# Substitutions in a minibinder against a Nudix hydrolase domain-containing protein

Target sequence: MAKKSAGLIMFIYKNSDLKIFLVHPGGPYFTKKDEGSWSIPKGLIEDNEDKLATAIREFEEETGLKPTGDFISLGEIIMKSGKIIYAWAFEGKENVKFIFKSNLFEMEWPPSSGKKEKFPEADKFEFFSIDEAKKKINSSQIPLIDKLINHLSHRLHVKS

Starting binder: NKEKELLKSMLINMIKYNKKVLKFPIDEEKERKKVLKLVDKLTKEERKEFFALFKKLYEAPISEVEPVFVEIFDLMEKFEKAHQ

Predicted structure:
Amino acid sequence: MAKKSAGLIMFIYKNSDLKIFLVHPGGPYFTKKDEGSWSIPKGLIEDNEDKLATAIREFEEETGLKPTGDFISLGEIIMKSGKIIYAWAFEGKENVKFIFKSNLFEMEWPPSSGKKEKFPEADKFEFFSIDEAKKKINSSQIPLIDKLINHLSHRLHVKS
Amino acid sequence: NKEKELLKSMLINMIKYNKKVLKFPIDEEKERKKVLKLVDKLTKEERKEFFALFKKLYEAPISEVEPVFVEIFDLMEKFEKAHQ
Repeated sequence: MAKKSAGLIMFIYKNSDLKIFLVHPGGPYFTKKDEGSWSIPKGLIEDNEDKLATAIREFEEETGLKPTGDFISLGEIIMKSGKIIYAWAFEGKENVKFIFKSNLFEMEWPPSSGKKEKFPEADKFEFFSIDEAKKKINSSQIPLIDKLINHLSHRLHVKS
Repeated sequence: NKEKELLKSMLINMIKYNKKVLKFPIDEEKERKKVLKLVDKLTKEERKEFFALFKKLYEAPISEVEPVFVEIFDLMEKFEKAHQ
């Protein structure tokens, strides 16, 4: 069973401050969990699908925004669940505007109650400063943020 | 019985959540059918193991939620083999 996902960090500069975009999982298991519960937008890699193409498709499906420009490879990480995440970053526009849309799903909640409740797949999004993002994001994904920062500090000024 | 029905509901919820939110590659209908068949075959002690894991899930710190889901899926596989 493949446990492989691909995702994107969208980053922006707001008043020269670097911000990154994260989403929060919906549903009842994470409702009261905030710090450590957030994630980059990501999704399953389908058979024969390119990893970057997956990351772009999933980001667009979740946000309605098509990622463009240069994509910075952030490598991969392994979550505690055993899920592998392959990640890239791209720069968004400072004044980017999009309508966050989350699909709904239904399940019986509480269990065995006879009540069917609808939940969004993702219930919040936010642009965080780097310090806040490290507090919010799943701890297994923090290395992706560090990789991005390292790349940005070395971009063009160090390469030659 | 009510205990079996509760466990079926809890496992079915877990399957749907892991597919819809956590994006695991799950054939939801196939797994639902497996749950319905398995739970009827479980002993009371086997059901207690599942309830202990769900308690662990609800009490888990955020970093352990997905690992505990994996433990529950692994327990399902273990008991499915044991009852073949």

All structures and outcomes here came from computed predictions of the interface, not from measurements.

## Design 1: M10L and V21H

M10L and V21H, both in helix 1, were strongly disfavored by the calculation, so the starting binder remained the incumbent. Met10 had rested on target Pro111, and Val21 on target Pro25 and Phe105. The variant could not be placed reliably. A larger, polar histidine may have suited Val21's nonpolar surroundings poorly, but either substitution could have been responsible.

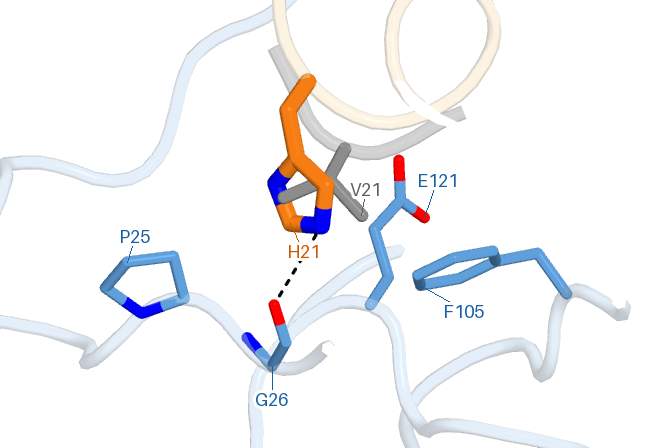
V21H near target Pro25 and Phe105, with the old side chain gray, the new one orange and target residues blue. Only one of the repeated predictions is pictured each time, with dashes for its possible hydrogen bonds; some don't hold up in repeat predictions, and the text doesn't count them.

## Design 2: Y17F and F69I

Combining Y17F in helix 1 with F69I in helix 4 left predicted binding about unchanged, and neither was kept. Phe17 still met target Tyr29 and Phe30, but lost tyrosine's hydrogen bond to the Gly26 backbone and its contacts with Gly27 and Phe105. Position 69 let go of target Tyr29 while binder Met14 reached it, perhaps compensating.

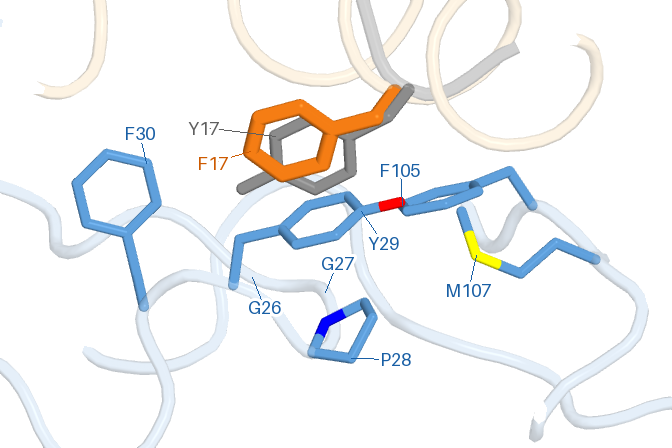
Y17F beside target Gly26, Tyr29 and Phe30.

## Design 3: M10E, F24W and F73W

M10E, F24W and F73W were predicted to improve binding, and all three entered the incumbent. Glu10 kept methionine's contact with target Pro111. In the loop after helix 1, Trp24 retained target Lys3 but lost Lys83, while position 73 in helix 4 still had no consistent partner. Binder Tyr58 gained target Trp109, and binder Ala60 lost its backbone hydrogen bond to target Lys33. These shifts did not clearly explain the gain.

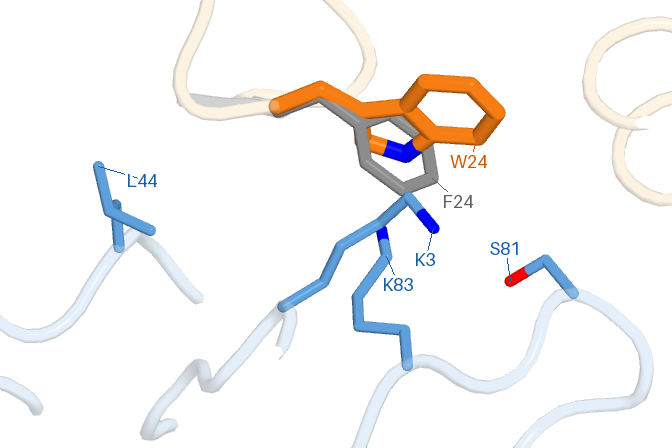
F24W near target Lys3 and Lys83.

## Design 4: L6E and E66S

The pair L6E and E66S was expected to hurt binding and was dropped. In helix 1, Leu6 had lain against target Pro111 and Ser112, whereas Glu6 only grazed Ser112. In helix 4, Ser66 lost glutamate's hydrogen bond to target Ser81 and salt bridge to Lys83. The bridge from binder Glu64 to target Lys80 also disappeared, so poorer charge pairing plausibly contributed.

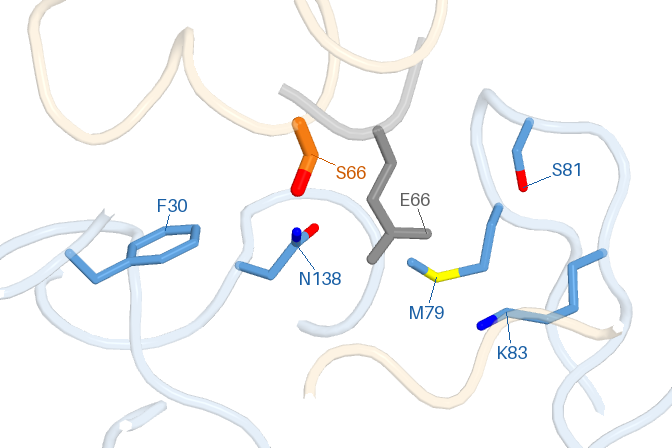
E66S with target Ser81 and Lys83.

## Design 5: S9H and N13M

S9H and N13M, a turn apart in helix 1, were predicted to impair binding severely, and the incumbent stayed. Ser9 had formed hydrogen bonds with target Glu108 and the Ser112 backbone. Asn13 had touched target Met107 and bonded to the Glu108 backbone. Larger side chains may have crowded this area, but no dependable binding geometry emerged to check that.

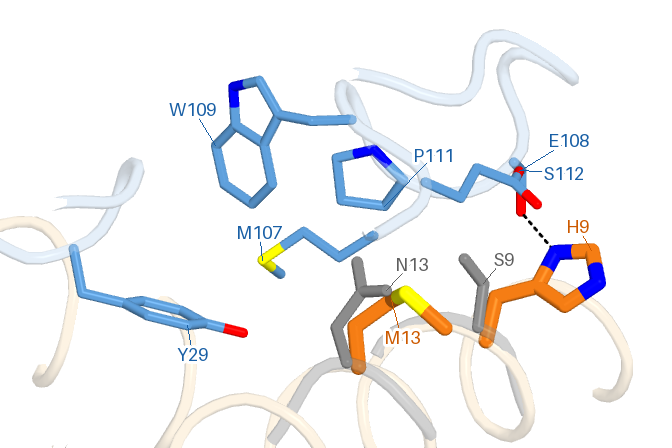
S9H and N13M near target Met107, Glu108 and Ser112.

## Design 6: E5W and L6T

The calculation disfavored E5W with L6T, early in helix 1, and both were discarded. Trp5 leaned on target Ser112, which Glu5 had only brushed. Thr6 formed a hydrogen bond to that serine but gave up leucine's contact with target Pro111. The exchange may have been a poor one, though the contacts did not settle the cause.

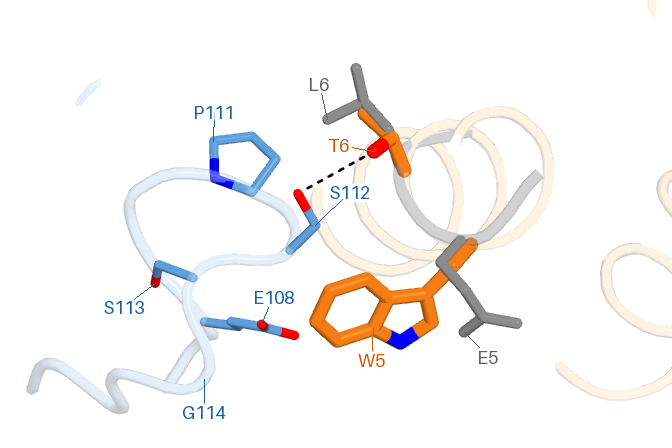
E5W and L6T beside target Pro111 and Ser112.

## Design 7: S63D and V65I

S63D and V65I in helix 4 were favored by the calculation and carried forward. Ser63 had simply touched target Lys80; Asp63 added a salt bridge to it and a hydrogen bond to target Ser139. Ile65 kept valine's contact with target Phe30 but not Lys33. Placing a carboxylate beside a lysine seemed the likelier source of the gain, although it was not tested alone.

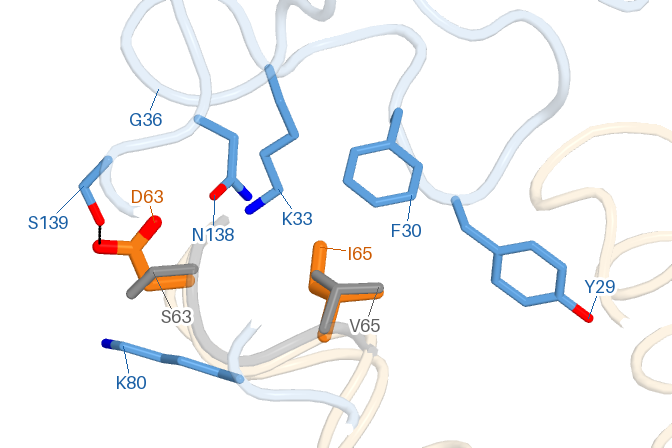
S63D and V65I with target Phe30, Lys80 and Ser139.

## Design 8: L22F and P25G

Together, L22F and P25G were expected to help binding, and they joined the incumbent. At the end of helix 1, Phe22 preserved the backbone hydrogen bond to target Lys83 and also reached Phe30, suggesting useful aromatic packing. In the adjoining loop, Gly25 only skimmed target Leu44, where proline had met Met1, Lys3 and Leu44. Binder Glu66 traded its hydrogen bond with target Ser81 for a salt bridge to Lys83.

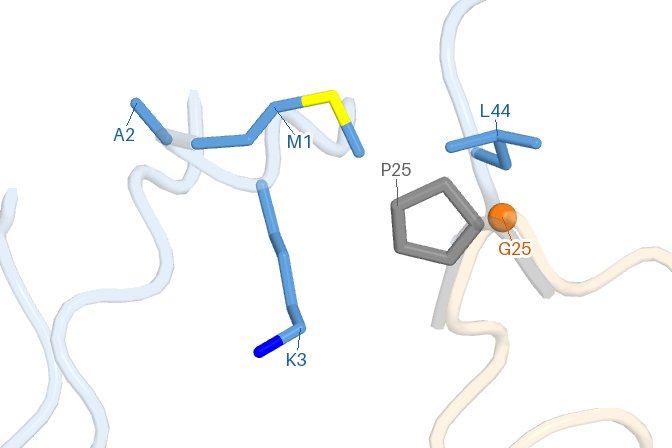
P25G near target Met1, Lys3 and Leu44.

## Design 9: N13W, F22N and I62N

N13W, F22N and I62N were heavily disfavored by the calculation, and none was retained. Trp13 reached target Trp109 but lost asparagine's bond to the Glu108 backbone. Asn22 lost the aromatic contact with target Phe30. In helix 4, Asn62 kept isoleucine's contacts and added a hydrogen bond to the backbone of target Glu35. Bulk at position 13 or the missing ring at 22 may have outweighed the additions.

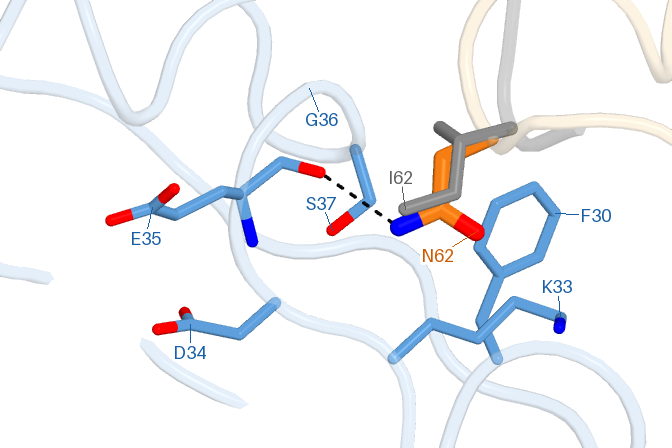
I62N beside target Lys33, Glu35 and Gly36.

## Design 10: Y17I and E66H

With Y17I and E66H, binding was predicted to be greatly impaired, so the incumbent stood. Ile17 touched target Tyr29, Phe105 and Met107, but lost Gly27, Phe30 and the hydrogen bond to Gly26. His66 hardly reached target Ser81 and, lacking a negative charge, made no salt bridge to Lys83. Either change could have contributed.

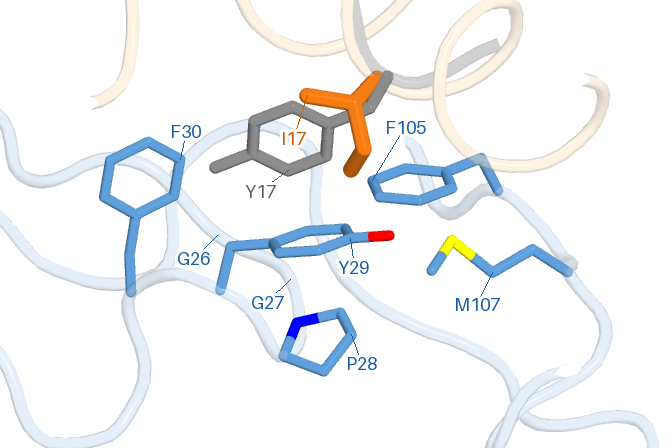
Y17I among target Tyr29, Phe30 and Phe105.

## Design 11: S9H, F22W and E66W

The trio S9H, F22W and E66W was expected to hurt binding badly and was set aside. His9 stayed against target Glu108, Pro111 and Ser112 without serine's hydrogen bonds, while Trp22 preserved phenylalanine's contacts. Trp66 found no lasting partner, and binder Asp63 and Glu64 lost their salt bridges to target Lys80. The lost polar interactions pointed toward positions 9 and 66.

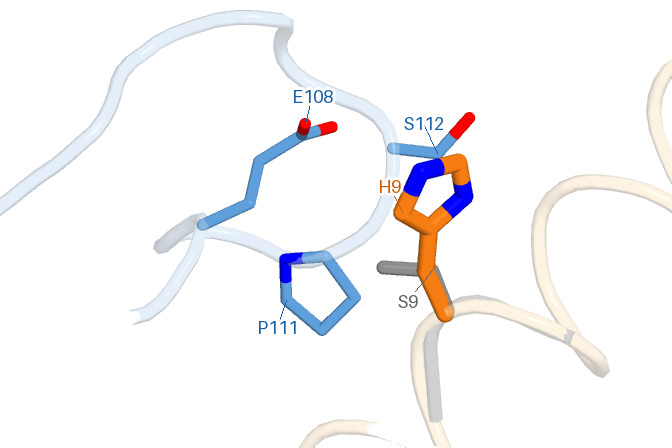
S9H with target Glu108, Pro111 and Ser112.

## Design 12: N13P

N13P alone made little difference to predicted binding and was not adopted. Pro13 contacted target Met107 and Glu108 without asparagine's hydrogen bond. Binder Leu6 left target Pro111 and Ser112, and binder Ser9 swapped a hydrogen bond from target Glu108 to Ser112. Proline usually strains a helix, and the contacts did not explain why it was tolerated.

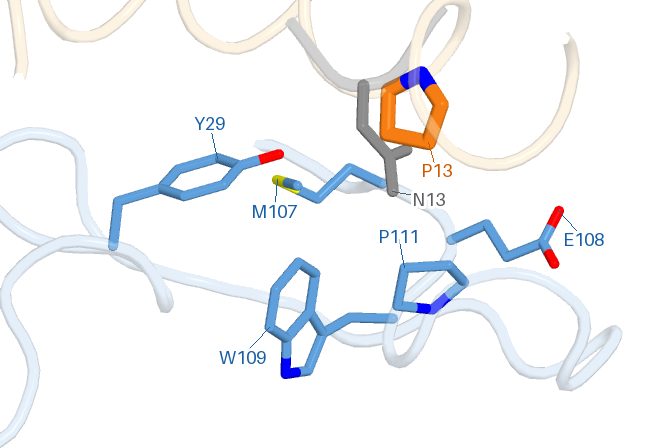
N13P beside target Met107 and Glu108.

## Design 13: L6F and Y17N

The calculation was roughly indifferent to L6F with Y17N, leaving the incumbent in place. Phe6 covered target Pro111 and Ser112 as leucine had. Of tyrosine's partners, Asn17 kept only target Tyr29. Neither the ring nor its hydrogen bond therefore seemed essential, unless Phe6 offset their loss.

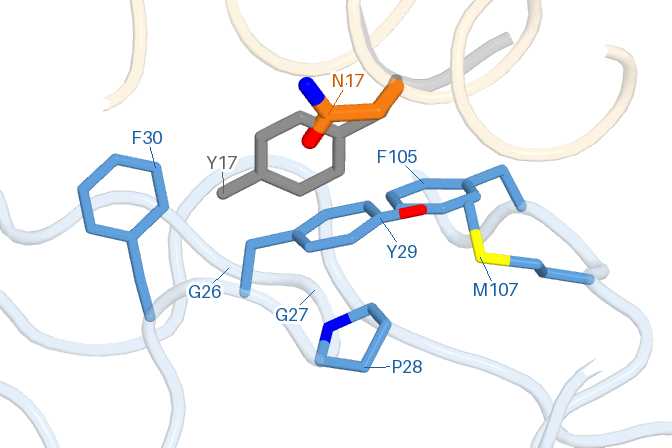
Y17N near target Gly26, Tyr29 and Phe30.

## Design 14: I62G

On its own, I62G was predicted to improve binding, making this design the incumbent. Ile62 had pressed against target Lys33, Gly36 and Ser37, which glycine touched only lightly. However, new hydrogen bonds ran from the backbones of binder Tyr58 and Ala60 to target Lys33, and between the backbones of binder Asp63 and target Gly36. Removing the branched side chain probably let the start of helix 4 settle closer.

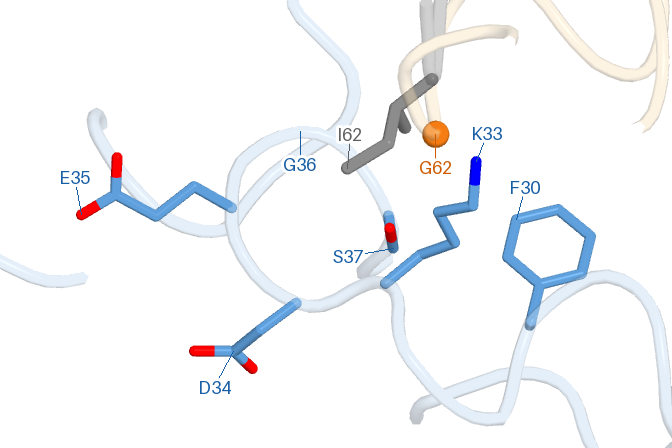
I62G with target Lys33, Gly36 and Ser37.

## Design 15: K23W and G62A

K23W and G62A came out about neutral in the calculation and were not kept. Loop residue Trp23 gave up lysine's salt bridge to target Glu121 but added contacts with target Lys42 and Glu62. Ala62 restored packing on target Lys33, Gly36 and Ser37, while binder Tyr58 and Asp63 lost their backbone hydrogen bonds. Gains and losses may have cancelled.

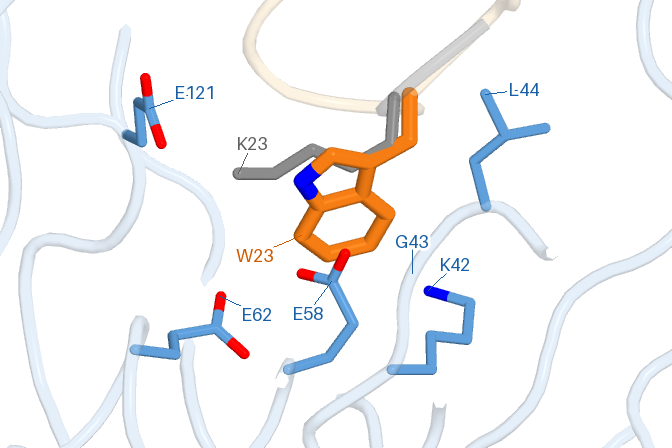
K23W near target Lys42, Glu62 and Glu121.

## Design 16: E5S and E59G

E5S in helix 1 and E59G in helix 3 were expected neither to help nor to hurt, and the incumbent remained. Before and after, position 5 only grazed target Ser112, and position 59 target Lys33. Both glutamates were probably too peripheral to matter much.

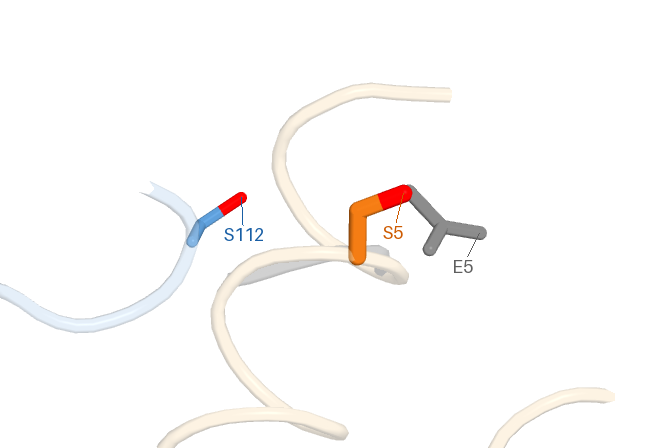
E5S beside target Ser112.

## The resulting binder

Design 14 was the best overall, strongly favored by the calculation over the starting binder. It carried M10E, L22F, F24W, P25G, I62G, S63D, V65I and F73W.

Final sequence: NKEKELLKSELINMIKYNKKVFKWGIDEEKERKKVLKLVDKLTKEERKEFFALFKKLYEAPGDEIEPVFVEIWDLMEKFEKAHQ

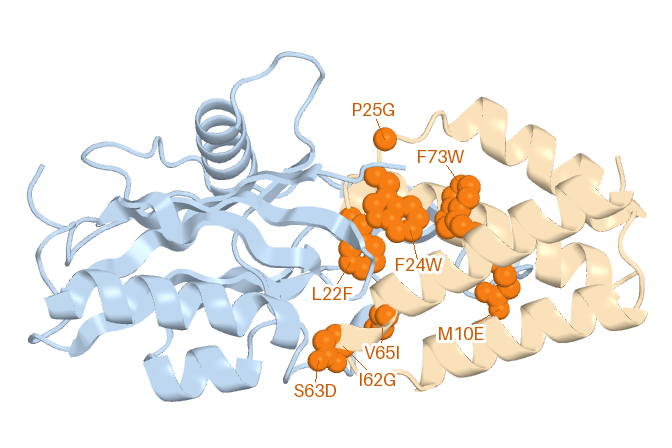
The final complex, with the target pale blue, the binder pale orange and side chains that differ from the start as orange spheres.

## What the predictions favored

On binder helix 4, the predictions favored acidic side chains at 63, 64 and 66, facing target Lys80 and Lys83. Every design that replaced Glu66 fared worse, though each carried other substitutions. Glycine at 62, apparently making room for backbone hydrogen bonds, was the only gain isolated by a single substitution.

On binder helix 1, the favored designs had a small hydrogen-bonding serine at 9, a nonpolar valine at 21 against target Pro25 and Phe105, and eventually an aromatic ring at 22 against target Phe30. Binder Asn13 and Tyr17 also lined the interface, yet each tolerated some replacements.

The predictions argued against histidine at binder position 9 or 21, tryptophan at 13, asparagine at 22, isoleucine at 17, polar residues at 6 and loss of the charge at 66. All of these warnings came from combined substitutions, so individual blame remained uncertain.